# Designing a nanobody against Weissella LicB_2

Target, the LicB_2 protein from Weissella (possibly a single domain of it): MAEKTIMLACAAGMSTSMLVKKMQDAAKAAGKDYEIFATSTSDVDEKLASSNKPDVVLLGPQVSYMKKEIQAKTDAAGVPLDVINMMDYGMMKGDNVLKTAEALIS

Starting nanobody, numbered sequentially rather than by an antibody scheme: AVQLQASGGGFVQPGGSLRLSCAASGFTFEILLEGWFRQAPGKEREFVSAILVSDGSTYYADSVKGRFTISRDNSKNTVYLQMNSLRAEDTATYYCAALTLAPGGRPSDDYYWGQGTQVTVSS

Backbone model:
Amino acid sequence: MAEKTIMLACAAGMSTSMLVKKMQDAAKAAGKDYEIFATSTSDVDEKLASSNKPDVVLLGPQVSYMKKEIQAKTDAAGVPLDVINMMDYGMMKGDNVLKTAEALIS
Amino acid sequence: AVQLQASGGGFVQPGGSLRLSCAASGFTFEILLEGWFRQAPGKEREFVSAILVSDGSTYYADSVKGRFTISRDNSKNTVYLQMNSLRAEDTATYYCAALTLAPGGRPSDDYYWGQGTQVTVSS
């Protein structure tokens, strides 16, 4: 059972998969047992209601216009939300994105 | 139509230089980030360099820092990658990419990708 679950809500694609891998690598290097995955913004309601409910949701910068809509859903579920920094996303800075998620969980 | 046209690849000896260009056209929404990725055979595509269009801030993968320089000509909507002190490990297909908002305000599914240009560093 993972210590915490971190969900990225993005348009699914190669760049999102690359970032998730980098975040997983950073968590492993820090000795953290996190479950880290990405989902479509259309699936956020399903994931928030699932047995694998995330402890934090991070929005990809290309879907930042959806922040208000997604925030309403995460607020209703009691889950914190933030938008991934554009440069961290673009550079695949998985360690920086992971730190953002951790700050929101605590 | 949205297009990213990359050019400038080729064969070069170790220690040599190449300059890649990427011309963007047909975008109706702001390009937020433009840059280069590369992929060697049997490897995952990896980040090389990017420039933030709004303020010109530049970013580099550690493996290329100090050797590669990204720049943008705003009047031509073109991004350049100056590659100096090339090494055999720089051999890859280089892809120009742009991160935008999608047309009509919908999220884009990924970066917009240009066609690849081959860079081969071999003695």
């Amino acid at each position: 059972m993972a210590e915490k679950t971190i969900m990225l809500a993005c348009a699914a694609g190669m760049s999102t998969s690359m970032l998730v891998k980098k975040m997983q690598d950073a968590a492993k290097a820090a000795g953290k047992d996190y479950e880290i995955f990405a989902t479509s913004t259309s699936d956020v309601d399903e994931k928030l209601a699932s047995s694998n409910k995330p402890d934090v949701v991070l929005l990809g910068p290309q879907v930042s216009y959806m922040k208000k809509e997604i925030q309403a859903k995460t607020d209703a579920a009691g889950v914190p939300l933030d938008v991934i920094n554009m440069m961290d996303y673009g550079m695949m800075k998985g360690d920086n994105v992971l730190k953002t998620a951790e700050a929101l969980i605590s | 139509a949205v297009q990213l046209q990359a050019s400038g690849g080729g064969f070069v000896q170790p220690g040599g230089s190449l300059r890649l260009s990427c011309a963007a056209s047909g975008f109706t929404f702001e390009i937020l980030l433009e840059g280069w990725f590369r992929q060697a055979p049997g490897k995952e595509r990896e980040f090389v360099s990017a420039i933030l269009v709004s303020d010109g801030s530049t970013y580099y993968a550690d493996s290329v820092k100090g050797r590669f320089t990204i720049s943008r000509d705003n009047s031509k909507n073109t991004v350049y990658l100056q590659m100096n002190s090339l090494r055999a490990e720089d051999t890859a297909t280089y892809y120009c990419a742009a991160l935008t908002l999608a047309p009509g305000g919908r999220p884009s599914d990924d970066y917009y990708w240009g066609q690849g240009t081959q860079v081969t560093v071999s003695s």

All structures and binding outcomes described here are computed predictions, and none was measured in an experiment.

## 1. Y111→R

The first candidate replaced a tyrosine in the binder's CDR3 with positively charged arginine, Y111→R. The starting design, which served as the reference, had no reliable placement on the target, so the tyrosine had no known partners.

The modelled interaction stayed about the same, and the change was dropped. The candidate could not be placed reliably either, leaving no contacts to interpret.

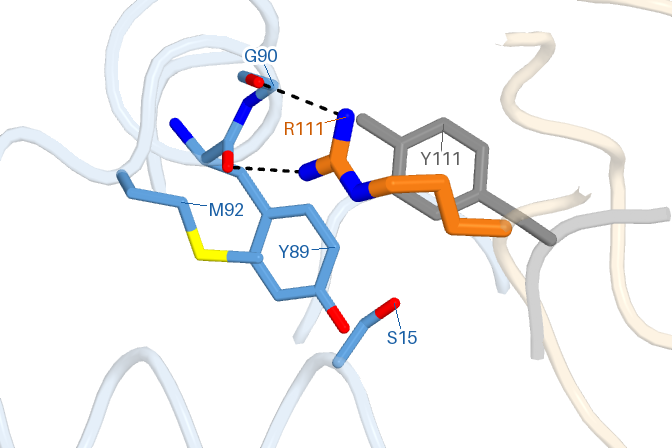
Y111→R, with the old side chain in gray, the new one in orange, and target S15, Y89, G90 and M92 in blue. Throughout, dashed lines are the polar contacts of just the one model drawn; the text counts only contacts that most of the models share.

## 2. Y111→D

Y111→D put a short, negatively charged side chain in place of the same tyrosine, whose contacts were still unknown.

This time the modelled interaction got weaker, so the starting design remained the reference. The binder's position was again uncertain, and the structure offered no explanation.

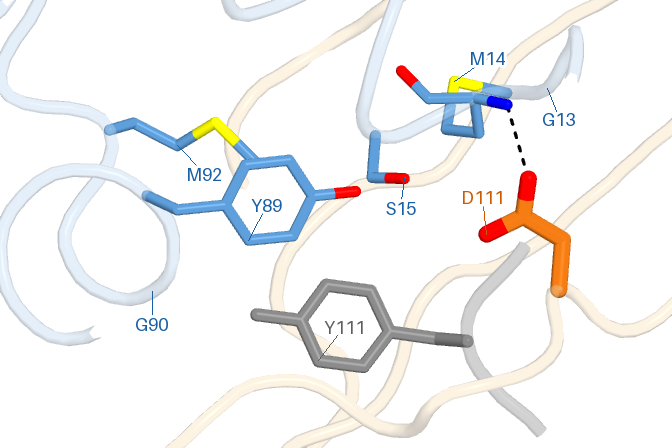
Binder change Y111→D with target G13, M14, S15, Y89, G90 and M92.

## 3. L33→E, L52→I, P107→L and Y111→R

This candidate altered all three loops: L33→E in CDR1, L52→I in CDR2, and P107→L and Y111→R in CDR3. None of the old residues had established contacts.

The combination weakened the modelled interaction and was set aside. Without a dependable complex, the loss could not be traced to any one change.

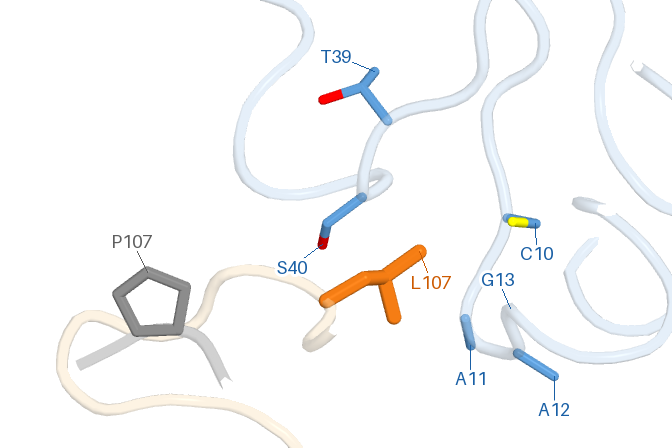
Binder change P107→L with target C10, A11, A12, G13, T39 and S40.

## 4. P107→W

P107→W exchanged the rigid CDR3 proline, which had no assigned partner, for the largest aromatic side chain.

The modelled interaction was essentially unchanged, and the reference stood. No clear binding arrangement emerged, which suggested that removing proline and adding bulk was not sufficient in itself.

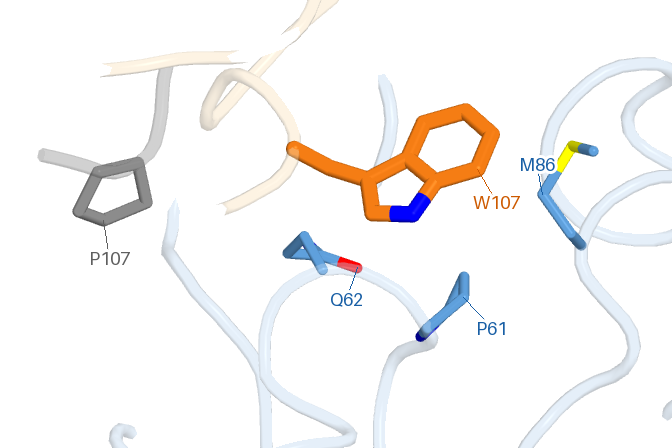
Binder change P107→W with target P61, Q62 and M86.

## 5. Y111→V

With Y111→V, a small, branched hydrophobic residue replaced the CDR3 tyrosine, still without known contacts.

A weaker modelled interaction resulted, and tyrosine was retained. The binder had no trustworthy placement from which to read a reason.

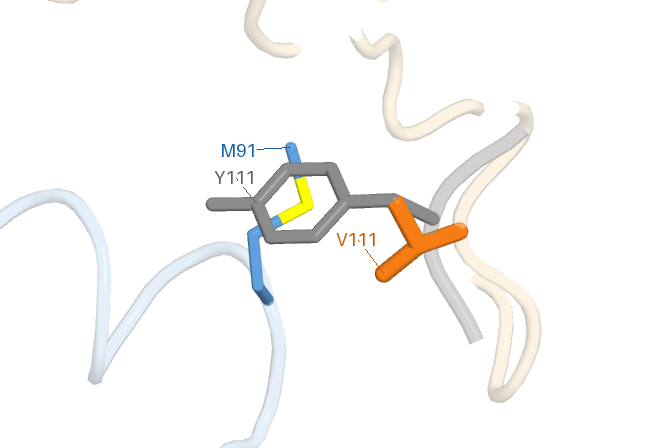
Binder change Y111→V with target M91.

## 6. P107→Y

P107→Y gave CDR3 a single aromatic ring bearing a hydroxyl, where the proline had no defined contacts.

The modelled interaction got stronger, and this candidate became the reference. The binder now took up a credible position, with Y107 resting against target P61, Q62 and M86. Proline and methionine offer nonpolar surfaces that suit an aromatic ring. Since tryptophan had not helped, the gain probably depended on a side chain that fitted this patch in size and shape.

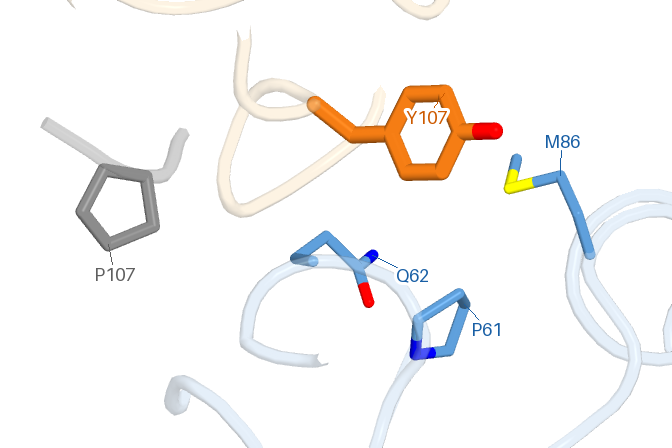
Binder change P107→Y with target P61, Q62 and M86.

## 7. L33→K, Y59→T, R106→S and S108→T

The changes were L33→K in CDR1, Y59→T in CDR2, and R106→S and S108→T in CDR3. In the reference, L33 touched target M87, Y59 lay against target M87 and M91, R106 leaned on target Y65, and S108 only grazed target Q62.

The modelled interaction became much weaker, and none of the changes was kept. The binder lost its defined position. A charge beside methionine and smaller side chains at positions 59 and 106 could each have spoiled the packing, but their effects could not be separated.

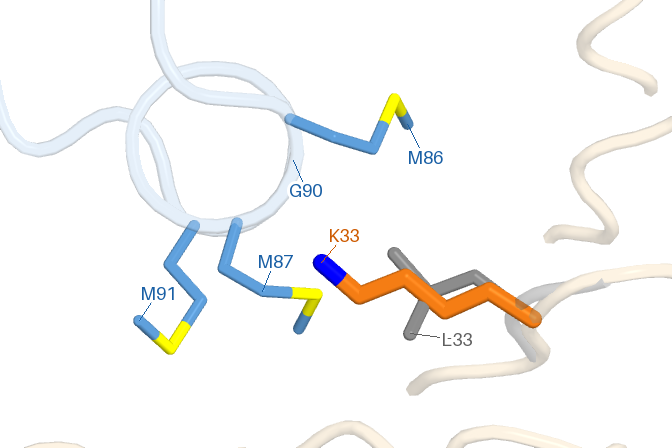
Binder change L33→K with target M86, M87, G90 and M91.

## 8. L99→K

L99→K replaced a CDR3 leucine that rested on target M86 with a long, charged side chain.

This single change greatly weakened the modelled interaction and was discarded. The complex was too uncertain to assign contacts to lysine. A likely cause was the cost of drawing a charged group out of water and onto a nonpolar surface.

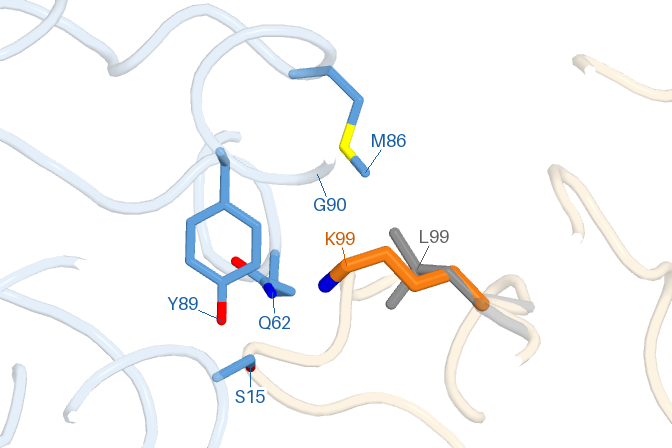
Binder change L99→K with target S15, Q62, M86, Y89 and G90.

## 9. Y111→R

Y111→R was now made in the reference carrying Y107. Here Y111 lay against target G90 and formed a hydrogen bond to its backbone.

The modelled interaction got weaker, so tyrosine stayed. With arginine, the binder could no longer be placed with confidence. Glycine leaves its backbone accessible to a flat ring, and in this version of the binder arginine apparently failed to replace that contact.

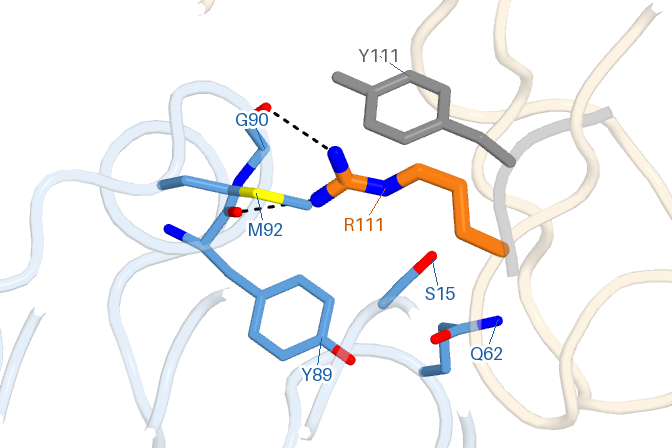
Binder change Y111→R with target S15, Q62, Y89, G90 and M92.

## 10. E30→R, L99→I, A102→L and Y107→L

This candidate combined E30→R in CDR1 with L99→I, A102→L and Y107→L in CDR3. E30 and A102 had no consistent partners, L99 touched target M86, and Y107 covered target P61, Q62 and M86.

Together they strengthened the modelled interaction, and all four entered the reference. L107 met the same target residues as tyrosine had, so that patch did not require an aromatic ring. I99 now sat against target Y89, and the unchanged Y111 gained contact with target M92. R30 and L102 made no lasting contacts. A closer hydrophobic fit of CDR3 was a plausible reason, although no single change could be credited.

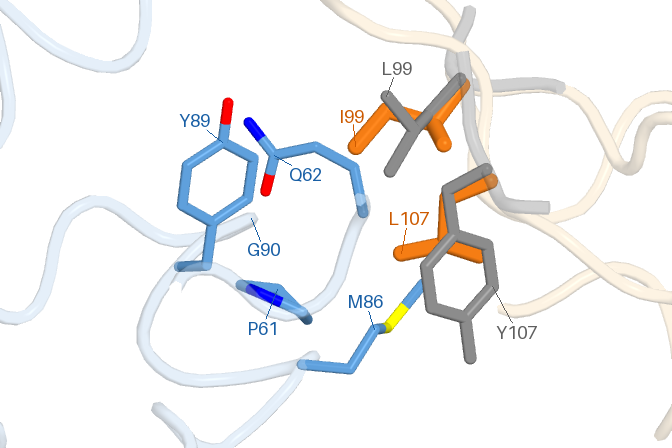
Binder changes Y107→L and L99→I with target P61, Q62, M86, Y89 and G90.

## 11. Y111→R

Y111→R was applied to the updated reference, where the tyrosine touched target G90 and M92 and kept its hydrogen bond to the G90 backbone.

The modelled interaction weakened sharply, and the reference was unchanged. No dependable arrangement remained. The loss was larger than in candidate 9, perhaps because tyrosine now had more packing to give up.

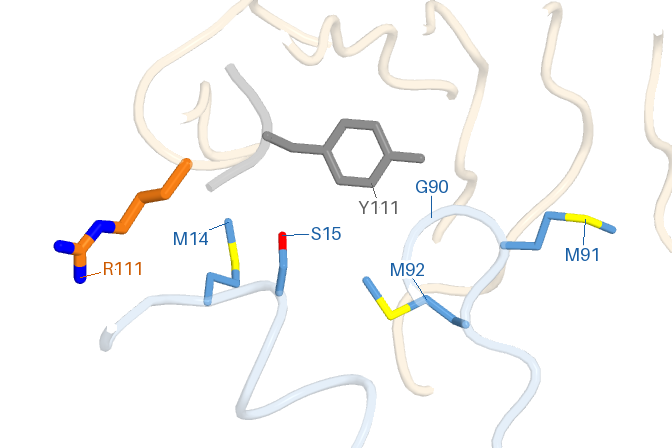
Binder change Y111→R with target M14, S15, G90, M91 and M92.

## 12. L33→M, R106→K, L107→V and Y111→A

L33→M, R106→K, L107→V and Y111→A all affected interface residues. L33 had touched target M86, M87 and G90; R106, target Y65; and L107, target P61, Q62 and M86. Y111 had its hydrogen bond to target G90 and lay against both that residue and target M92.

The result was a far weaker modelled interaction, and the set was dropped. The new residues could not be located reliably on the target. Alanine lacks tyrosine's ring and hydroxyl, and valine reaches less far than leucine, so lost contact surface may have contributed.

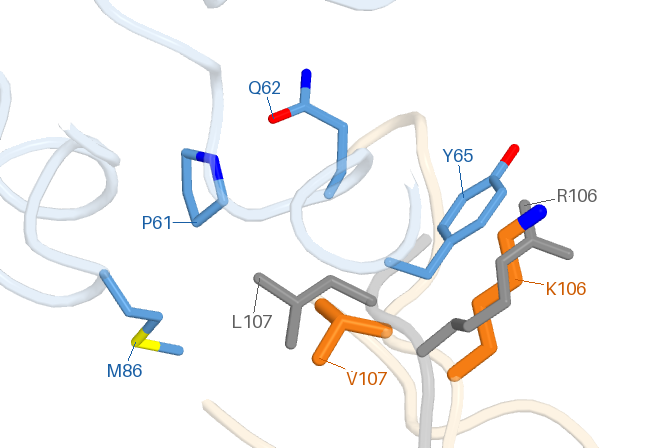
Binder changes L107→V and R106→K with target P61, Q62, Y65 and M86.

## 13. L52→S, D55→S and Y111→R

Here Y111→R came with two CDR2 changes, L52→S and D55→S. Neither CDR2 residue touched the target consistently, while Y111 had its contacts with target G90 and M92.

The modelled interaction grew stronger, and all three changes were carried forward. R111 lay against target G90 and formed hydrogen bonds to target S15 and the backbones of target Y89 and G90, a role suited to arginine's several donor groups. Elsewhere, the backbone of binder R45 gained a hydrogen bond to target K22, while binder L32 and L33 lost contact with target M86.

This candidate differed from candidate 11 only by the serines, so one or both made the difference for the arginine-bearing binder. Neither had a steady target partner, and the contacts did not explain their effect. Altered loop shape or overall charge were possibilities.

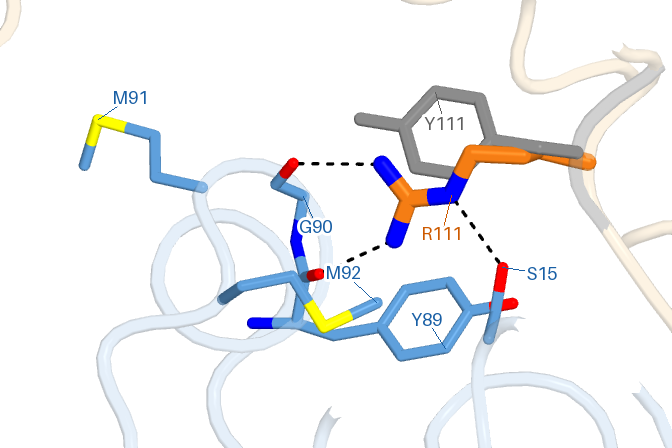
Binder change Y111→R with target S15, Y89, G90, M91 and M92.

## 14. G104→S, D110→Y and R111→M

G104→S, D110→Y and R111→M all lay in CDR3. G104 had no regular partner. D110 sat against target G13 and S15, with hydrogen bonds to S15 and to the backbones of target M14 and S15. R111 bridged target S15, Y89 and G90.

The modelled interaction got much weaker, leaving the reference in place. The binder's position became uncertain. Neither tyrosine nor methionine can reproduce the hydrogen bonding of the charged group it replaced, which probably mattered, though a contribution from position 104 could not be excluded.

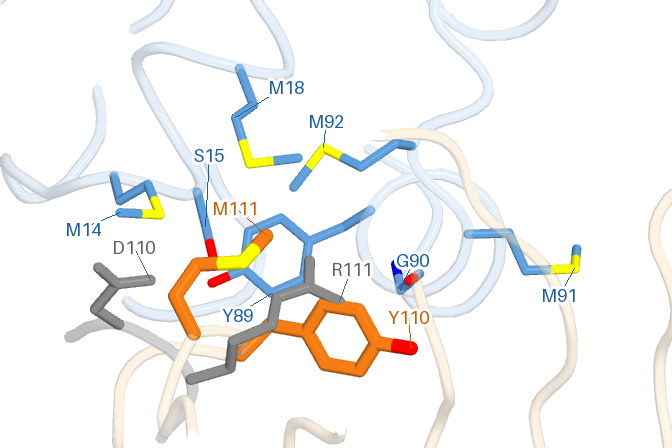
Binder changes D110→Y and R111→M with target M14, S15, M18 and Y89 through M92.

## 15. L33→F, S52→I and D110→F

L33→F, S52→I and D110→F added hydrophobic bulk to each loop. L33 had rested on target M87 and G90, S52 had no persistent contact, and D110 had engaged target G13, M14 and S15.

These changes left the modelled interaction far weaker and were not kept. No convincing complex was predicted. Phenylalanine could not supply aspartate's hydrogen bonds, but crowding at position 33 or the loss of S52 might also have played a part.

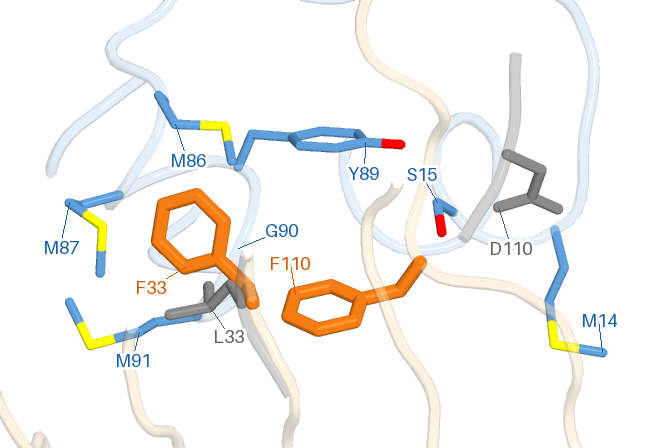
Binder changes D110→F and L33→F with target M14, S15, M86, M87 and Y89 through M91.

## 16. D110→N

D110→N swapped a carboxylate for a neutral amide of nearly the same size. The aspartate had touched target G13 and formed hydrogen bonds with target M14 and S15.

The modelled interaction weakened greatly, and aspartate was retained. The binder no longer had a well-defined position. With size barely altered, the likely cause was chemistry. Target M14 and S15 lay at the start of a helix, where exposed backbone NH groups typically favor a negatively charged acceptor. Asparagine lacks that charge and trades one accepting oxygen for a donor.

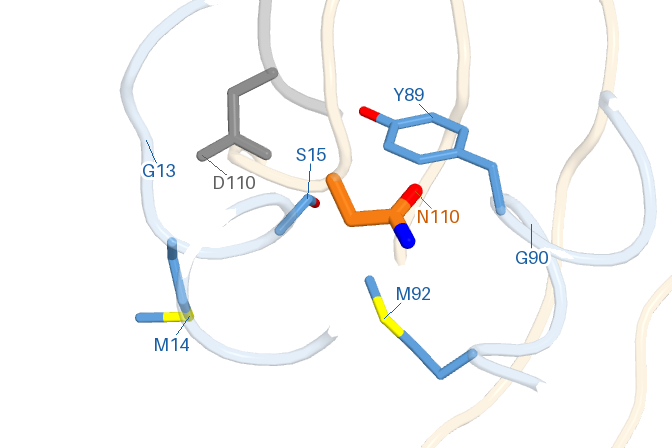
Binder change D110→N with target G13, M14, S15, Y89, G90 and M92.

## 17. T100→V

T100→V replaced a hydroxyl with a methyl group while preserving the branched shape. This CDR3 threonine had no sustained contact with the target.

A stronger modelled interaction followed, making this candidate the reference. Valine had no regular target partner either, so direct contacts did not account for the gain. It may have improved packing within the binder and steadied the loop.

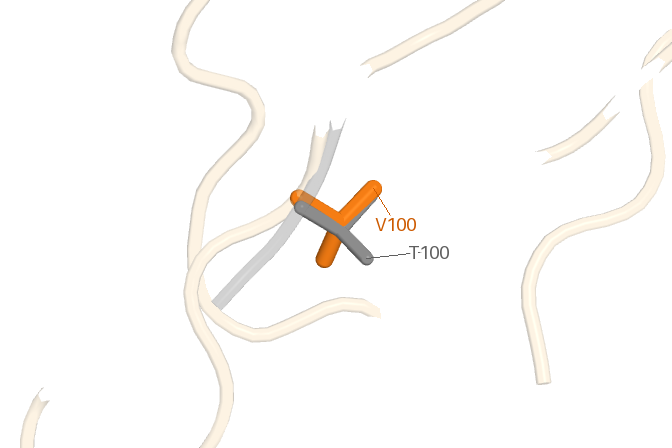
Binder change T100→V, with no target residue near enough to be drawn.

## 18. L33→V, Y59→L, S108→H and D110→L

This candidate carried L33→V, Y59→L, S108→H and D110→L. Beforehand, L33 touched target M87 and G90, Y59 covered target M87 and M91, S108 brushed target Q62, and D110 engaged target G13 through S15.

The modelled interaction was much weaker, and the reference was kept. No new contacts could be trusted. Given candidate 16, losing the carboxylate might have sufficed, although the other changes could have added to the loss.

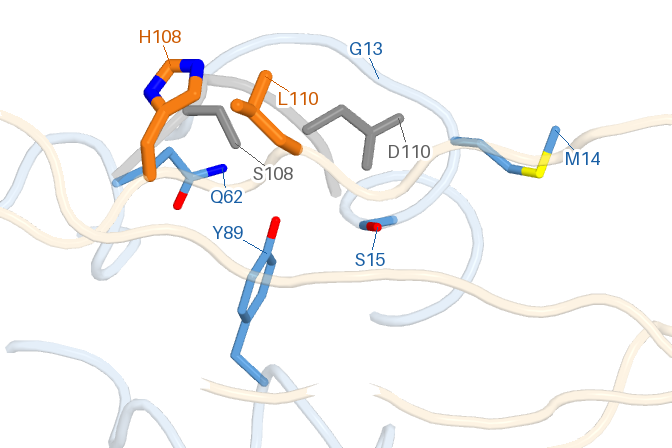
Binder changes D110→L and S108→H with target G13, M14, S15, Q62 and Y89.

## The final design and what the predictions favor

Candidate 17 was the best overall: AVQLQASGGGFVQPGGSLRLSCAASGFTFRILLEGWFRQAPGKEREFVSAISVSSGSTYYADSVKGRFTISRDNSKNTVYLQMNSLRAEDTATYYCAAIVLLPGGRLSDDRYWGQGTQVTVSS

It carried E30→R, L52→S, D55→S, L99→I, T100→V, A102→L, P107→L and Y111→R. Its modelled interaction was far stronger than that of the starting design, and its interface was predicted with moderate confidence.

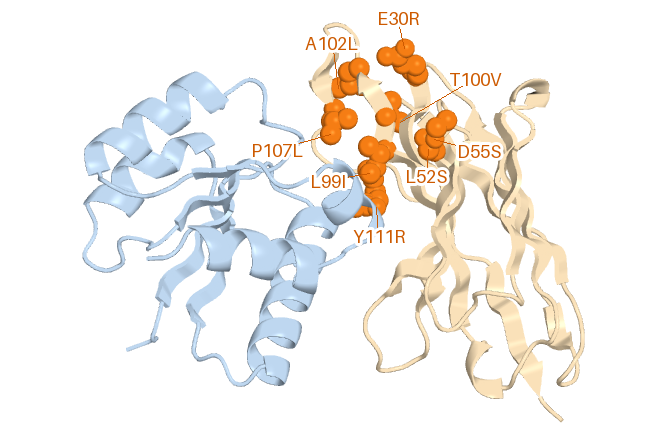
The final complex, with the target in pale blue, the binder in pale orange, and side chains that differ from the start as orange spheres.

The predictions favor a polar anchor surrounded by hydrophobic packing. The clearest preference is for aspartate at binder position 110, accepting hydrogen bonds from target M14 and S15. Beside it, arginine at 111 can link target S15 to the backbones of target Y89 and G90, but it was favored only alongside serines at binder positions 52 and 55. Without them, tyrosine did as well or better.

Around this anchor, the predictions favor leucine or tyrosine at 107, against target P61 and Q62, and isoleucine or leucine at 99, near target Y89 or M86. Binder R106 rests on target Y65, and binder D109 meets target A11 and Q62. Nonpolar and aromatic groups cover the target's many methionines: binder L33 and Y59 share target M87, Y59 and framework F47 share target M91, and framework F37, R45 and W113 together cover target M14, M18 and M92. The framework positions were never varied, so their preferences remain untested.

The predictions argue most directly against neutralizing position 110 or putting lysine at 99. Less certainly, since those changes came in groups, they also argue against a charge at 33 or smaller side chains at 59, 106 and 111.